Q: How can a binder cover the greasy leucines and isoleucines of a helical surface while also accommodating the acidic and polar side chains around them? That is the problem posed by the SlyX protein from Rhodobacterales.

Target sequence: MPKYNETFELSVEDVDLIETALRQTKSELAGQMVEQDEVDEEVDQSVRQIHDLLGRLHNQKVFYRPHQQPYIGG

Starting minibinder: SDEELERLALRHARRFIERERRQGGSLSREELLERGAKVVAAVIAVARGASSFSDIFSEDNASIYREAKRALDRFLDQ

In silico complex, binder last:
Amino acid sequence: MPKYNETFELSVEDVDLIETALRQTKSELAGQMVEQDEVDEEVDQSVRQIHDLLGRLHNQKVFYRPHQQPYIGG
Amino acid sequence: SDEELERLALRHARRFIERERRQGGSLSREELLERGAKVVAAVIAVARGASSFSDIFSEDNASIYREAKRALDRFLDQ
Repeated sequence: MPKYNETFELSVEDVDLIETALRQTKSELAGQMVEQDEVDEEVDQSVRQIHDLLGRLHNQKVFYRPHQQPYIGG
Repeated sequence: SDEELERLALRHARRFIERERRQGGSLSREELLERGAKVVAAVIAVARGASSFSDIFSEDNASIYREAKRALDRFLDQ
């Protein structure tokens, strides 16, 4: 059997839970850097990666339901 | 810092389970464990550089999911 299908089906509820946990983790890591008066490069990179993924997760939630775009232009 | 991320991820999953129990939800024990473990795996994998759900839930991260599920199972037994 292909090993990739040992994986997970994600419902809208699963995505919402993950998104919430990622937002809280980002906030906690950012708060740690402020309180420590020091920027840890690994923590900062993790915060940026979480931020970028949150944008992608939001877009994926929109694609779970048909959406209407009456006009898309600059 | 990996240990701190695991603690935070497990805390988020436990809070989800406690909220579902308090709200009288209909999720089975297995559904709670699966959703909680998905949360833990996602948080840890993203912090390690995963950039998509297929990366997060790849075979390389399957052990994180299984360990998280086991830890949450012990939490539910308490």

A: The starting binder sets its second helix against the target's hydrophobic residues, with phenylalanines further along the chain and polar contacts at the edges. All structures and binding effects here are computed predictions, not laboratory measurements. Each step is compared with the parent sequence, the best design up to that point.

Q: What does H12R/A47L/A62M do?

A: It is predicted to improve binding and becomes the parent sequence. In the binder's first helix, Arg12 keeps histidine's contact with target Ala21 and Gln24, trading hydrogen bonds to Gln24 and Thr25 for a salt bridge with Glu28. Binder Leu47 loses a backbone hydrogen bond to target Ser46 but meets Thr25, and binder Met62 reaches target Phe8. Any of these could contribute.

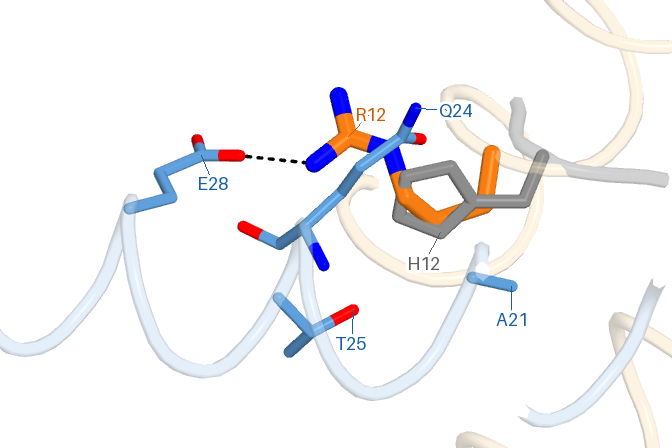
H12R beside target Ala21, Gln24, Thr25 and Glu28, with the old side chain gray, the new one orange and target residues blue. In every panel, a dashed line is a polar contact in that particular model; some don't hold up in repeat predictions, and the text doesn't count them.

Q: And A42W/F53V?

A: This is predicted to impair binding severely, leaving no reliable placement for the binder. Its Ala42 sits against target Ile18, where tryptophan may be too bulky. Valine probably covers target Leu10, Val15 and Leu57 less well than binder Phe53 does.

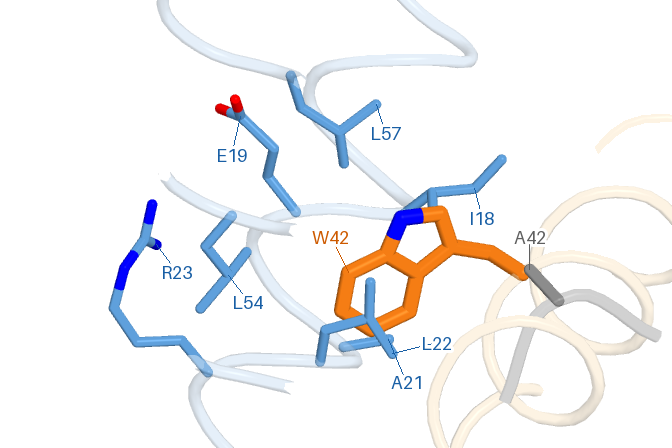
A42W overlaid on the parent's pose, near target Ile18, Ala21 and Leu22.

Q: What about V39Y/V43N/G49Y?

A: Predicted binding is greatly impaired, and the docking becomes uncertain. Binder Val39 normally rests on target Leu17, Val43 grazes target Leu22 and its neighbours, and loop Gly49 skims target Gln49. Added rings could crowd the interface, and asparagine brings a polar group to a largely greasy patch.

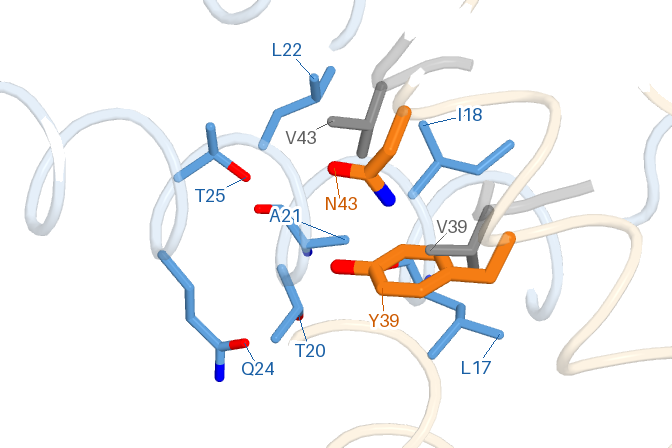
V39Y and V43N overlaid on the parent's pose, near target Leu17, Ala21, Leu22 and Thr25.

Q: How does E4R/L8I/V46A fare?

A: It is predicted to improve binding substantially, and all three replacements are kept. Binder Glu4 has no stable partner, whereas Arg4 forms a salt bridge with target Glu42 and a hydrogen bond to Ser46. Binder Ile8 stays peripheral, and Ala46 touches target Leu22, Ile50 and Leu53 more lightly than valine. Elsewhere, binder Arg15 gains a bridge to target Glu28, while binder Arg35 loses one to target Asp14. The charge reversal is a plausible cause, but it is not isolated.

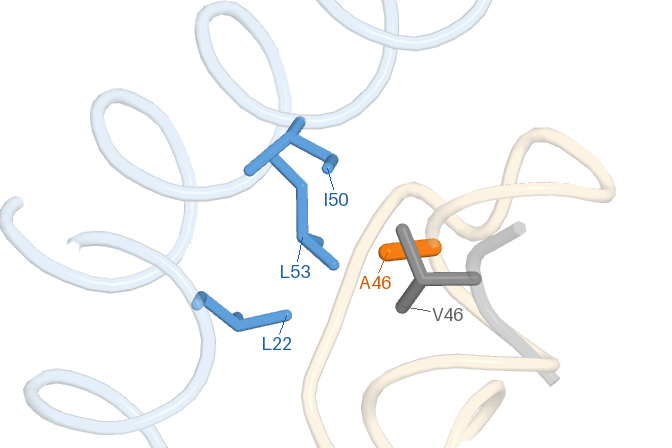
V46A facing target Leu22, Ile50 and Leu53.

Q: What follows from R12L/S52V?

A: The prediction is sharply impaired binding, with no dependable pose. Leucine cannot reproduce binder Arg12's hydrogen bond to target Gln24 or its bridge to Glu28. Binder Ser52, in a loop, only brushes the target, so its role is unclear.

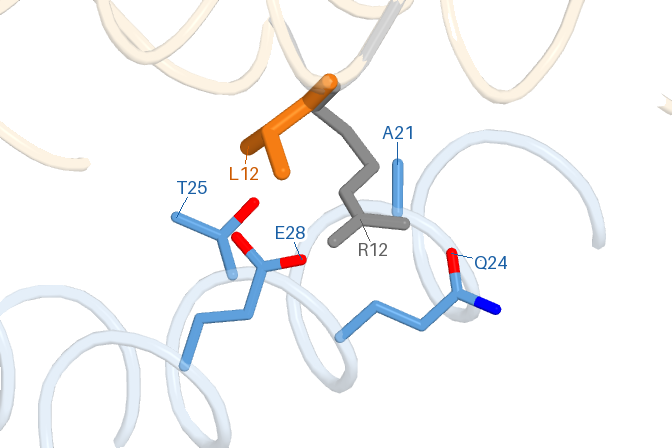
R12L overlaid on the parent's pose, beside target Ala21, Gln24, Thr25 and Glu28.

Q: And K38I/V39L/I56V?

A: These are predicted to impair binding strongly. Binder Ile38 gains contact with target Phe8, Leu10 and Ile18, and binder Leu39 also reaches Ile18. However, the salt bridges from binder Lys38 to target Asp14 and binder Arg15 to target Glu28 disappear, as does binder Ile56's contact with target Leu57. The new packing apparently fails to compensate, even with binder Arg35 bridging to Asp14 again.

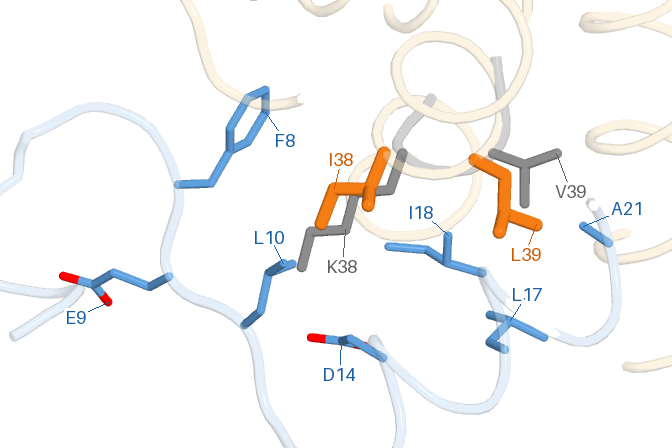
K38I and V39L near target Phe8, Leu10, Asp14, Leu17 and Ile18.

Q: What happens with R35Y/G49S?

A: Binding is predicted to be markedly impaired. Binder Tyr35 still lies against target Leu17 but lacks arginine's bridge to Glu13. Binder Ser49 adds a hydrogen bond to target Gln49, while binder Arg4 loses its bond to target Ser46. The missing charge may matter, as may the loop's loss of a flexible glycine.

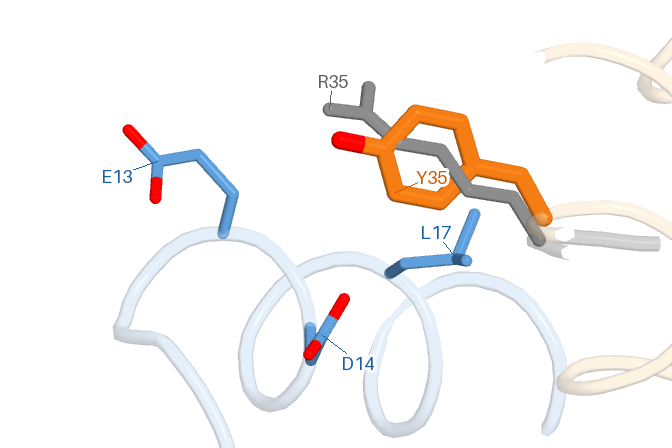
R35Y beside target Glu13, Asp14 and Leu17.

Q: What about R12L/A46V/M62A?

A: A large impairment of binding is predicted, and the binder cannot be placed with confidence. Its positions 46 and 62 revert to their starting residues, removing the methionine that touches target Phe8. Losing binder Arg12's polar contacts is a suspect shared with the earlier R12L variant.

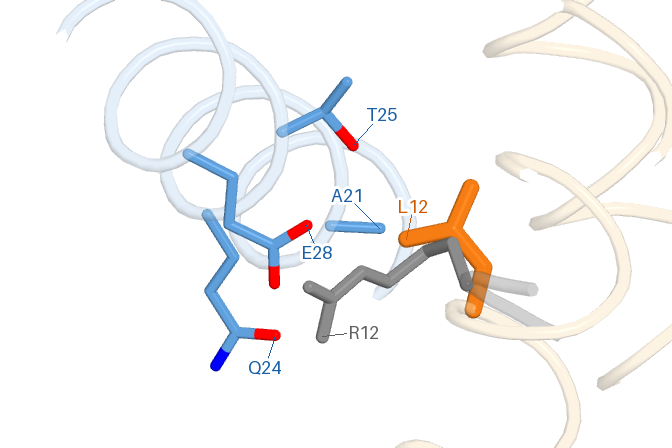
R12L with target Ala21, Gln24, Thr25 and Glu28.

Q: How does R4G/F53Q compare?

A: It is predicted to impair binding. Binder Gly4 gives up the contacts with target Glu42 and Ser46. Binder Gln53 still meets target Leu10 and Leu57 but loses Val15 and Gln60, and binder Leu47 and Phe57 lose packing too. Both the charged edge and the hydrophobic patch are affected, so either could be responsible.

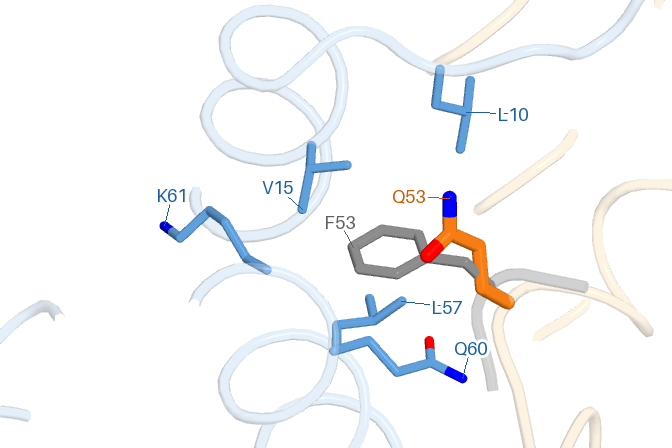
F53Q among target Leu10, Val15, Leu57 and Gln60.

Q: And R4Q/R12K/V39T?

A: These are predicted to impair binding heavily, with no trustworthy arrangement of the complex. Binder Gln4 cannot form a salt bridge with target Glu42, and binder Thr39 brings a hydroxyl to the site facing target Leu17 and Ala21. Binder Lys12 retains the charge but lacks arginine's broad hydrogen-bonding head.

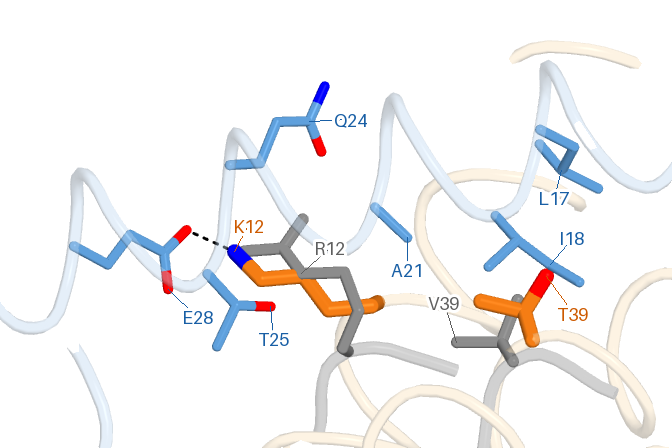
R12K and V39T near target Leu17, Ala21, Gln24 and Glu28.

Q: What does V39I/A41L do?

A: Predicted binding improves, making this the parent sequence. Binder Ile39 meets target Leu17 and Ala21, as valine does, and may fill that space better. Binder Leu41, like the alanine before it, has no persistent target contact, so contacts cannot explain any contribution it makes. Binder Leu47 also gains a backbone hydrogen bond with target Gln49.

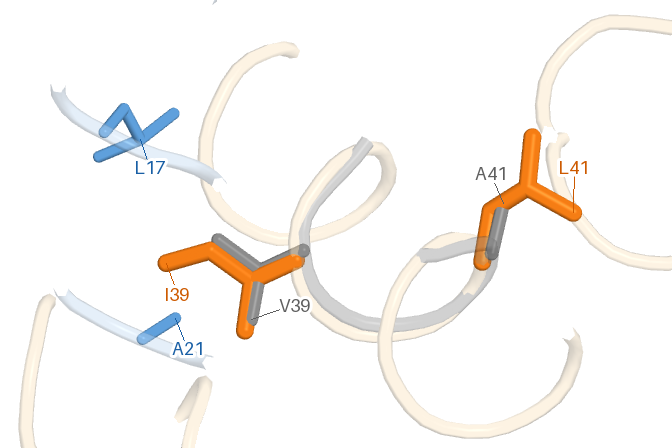
V39I and A41L, shown with target Leu17 and Ala21.

Q: What about R15Y/A50P?

A: The pair is predicted to impair binding greatly. Binder Tyr15 loses the bridge to target Glu28, and loop Pro50 loses alanine's light touch on target Leu53. Binder Arg4 also lets go of target Glu42 and Ser46. Gains around target Glu9, Leu10 and Asp14 appear insufficient to offset this.

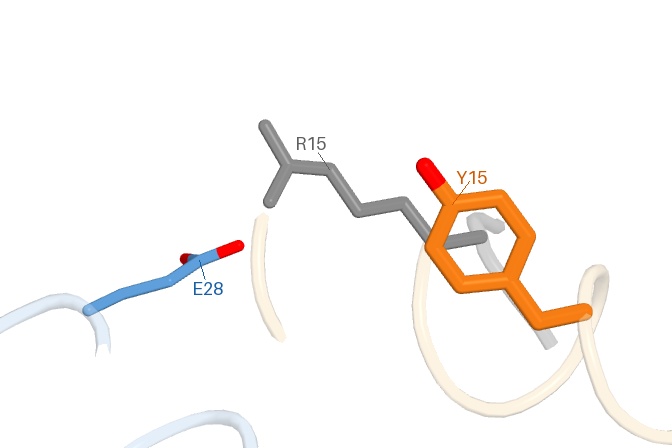
R15Y beside target Glu28.

Q: And R4K/F16L/S52Q?

A: Severely impaired binding is the prediction. Binder Lys4 keeps the bridge to target Glu42 but loses the packing there and the hydrogen bond to Ser46, suggesting that arginine offers more than charge. Binder Leu16 contacts target Ala21 instead of Leu17. Binder Gln52 remains marginal, while neighbouring Phe53 loses packing against target Gln60.

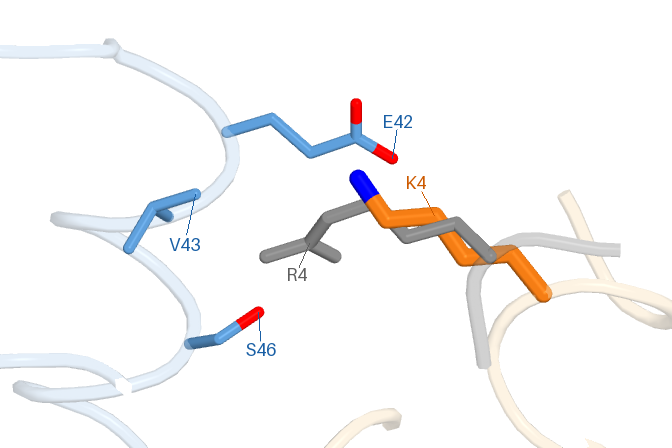
R4K near target Glu42, Val43 and Ser46.

Q: How does A42Y/A46F fare?

A: It is predicted to impair binding drastically, and no convincing pose emerges. These binder alanines face target Ile18 and the patch of Leu22, Ile50 and Leu53. Aromatic rings probably need more room than this close helix packing allows.

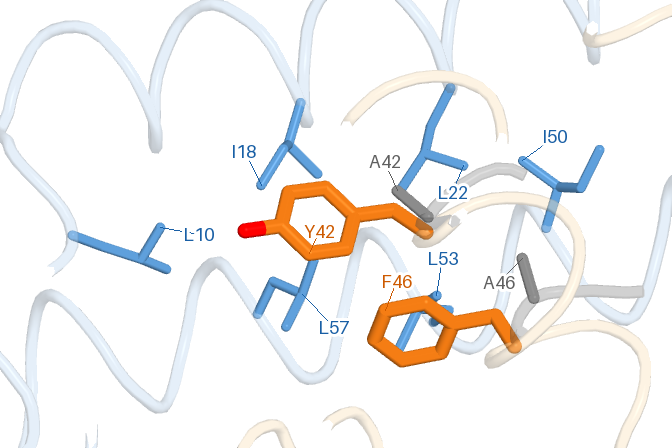
A42Y and A46F overlaid on the parent's pose, near target Ile18, Leu22, Ile50 and Leu53.

Q: What follows from I8V/R12H/R19Y?

A: Binding is predicted to be strongly impaired. Binder His12 hydrogen-bonds to target Gln24 and Thr25 but forfeits the Glu28 bridge, again pointing to arginine as the better fit. Binder Val8 and Tyr19 lose faint contacts with target Leu29 and Gln24 respectively, and binder Arg4 and Ile39 also lose some contact.

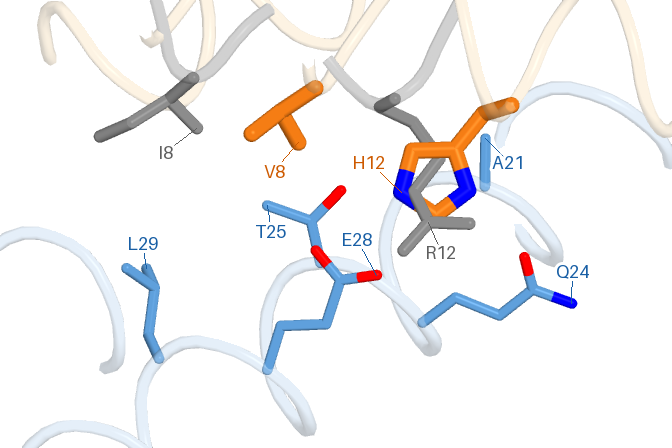
R12H and I8V near target Gln24, Thr25, Glu28 and Leu29.

Q: And R12L/R35L/A42W?

A: This is predicted to impair binding by a wide margin, and the binder shifts. Its Leu12 now meets target Ile18, Ala21 and Leu22, its Trp42 meets Phe8, Leu10 and Ile18, and its Leu35 only grazes Phe8. The salt bridges from binder positions 4, 12 and 35 vanish. Greasy contacts in the new pose seem a poor substitute.

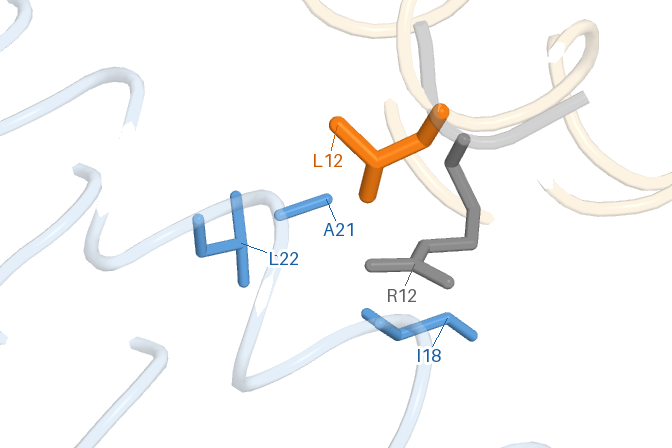
R12L with the old binder overlaid on the new pose, beside target Ile18, Ala21 and Leu22.

Q: Which design is best overall?

A: The one carrying E4R/L8I/H12R/V39I/A41L/V46A/A47L/A62M, which is predicted to improve binding greatly over the start and has a confidently modelled interface.

Final sequence: SDERLERIALRRARRFIERERRQGGSLSREELLERGAKIVLAVIAALRGASSFSDIFSEDNMSIYREAKRALDRFLDQ

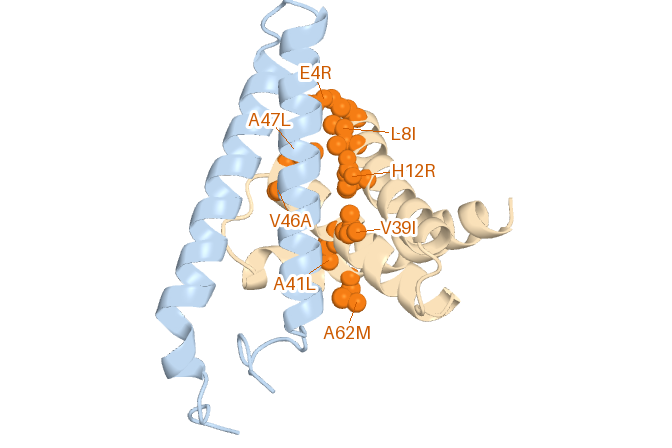
The final complex, with the target pale blue, the binder pale orange and side chains that differ from the start as orange spheres.

Q: What does this target want from a binder?

A: The predictions favor a snug hydrophobic centre bordered by positive charge, although grouped replacements leave individual contributions uncertain. At the edges, they favor binder Arg4 for target Glu42 and Ser46; binder Arg11, Arg12 and Arg15 around target Glu28; and binder Arg35 and Lys38 for target Glu13 and Asp14.

In the centre, they favor binder Phe16 and Ile39 over target Leu17, small alanines at binder positions 42 and 46, and binder Leu47 against target Ile50. Binder Phe53, Ile56 and Phe57 supply large nonpolar side chains for the patch around target Phe8, Leu10 and Leu57.

The changes to avoid, on these predictions, are bulky rings at binder positions 39, 42 and 46, smaller or polar substitutes for binder Phe53, and trading the edge salt bridges for extra hydrophobic contact.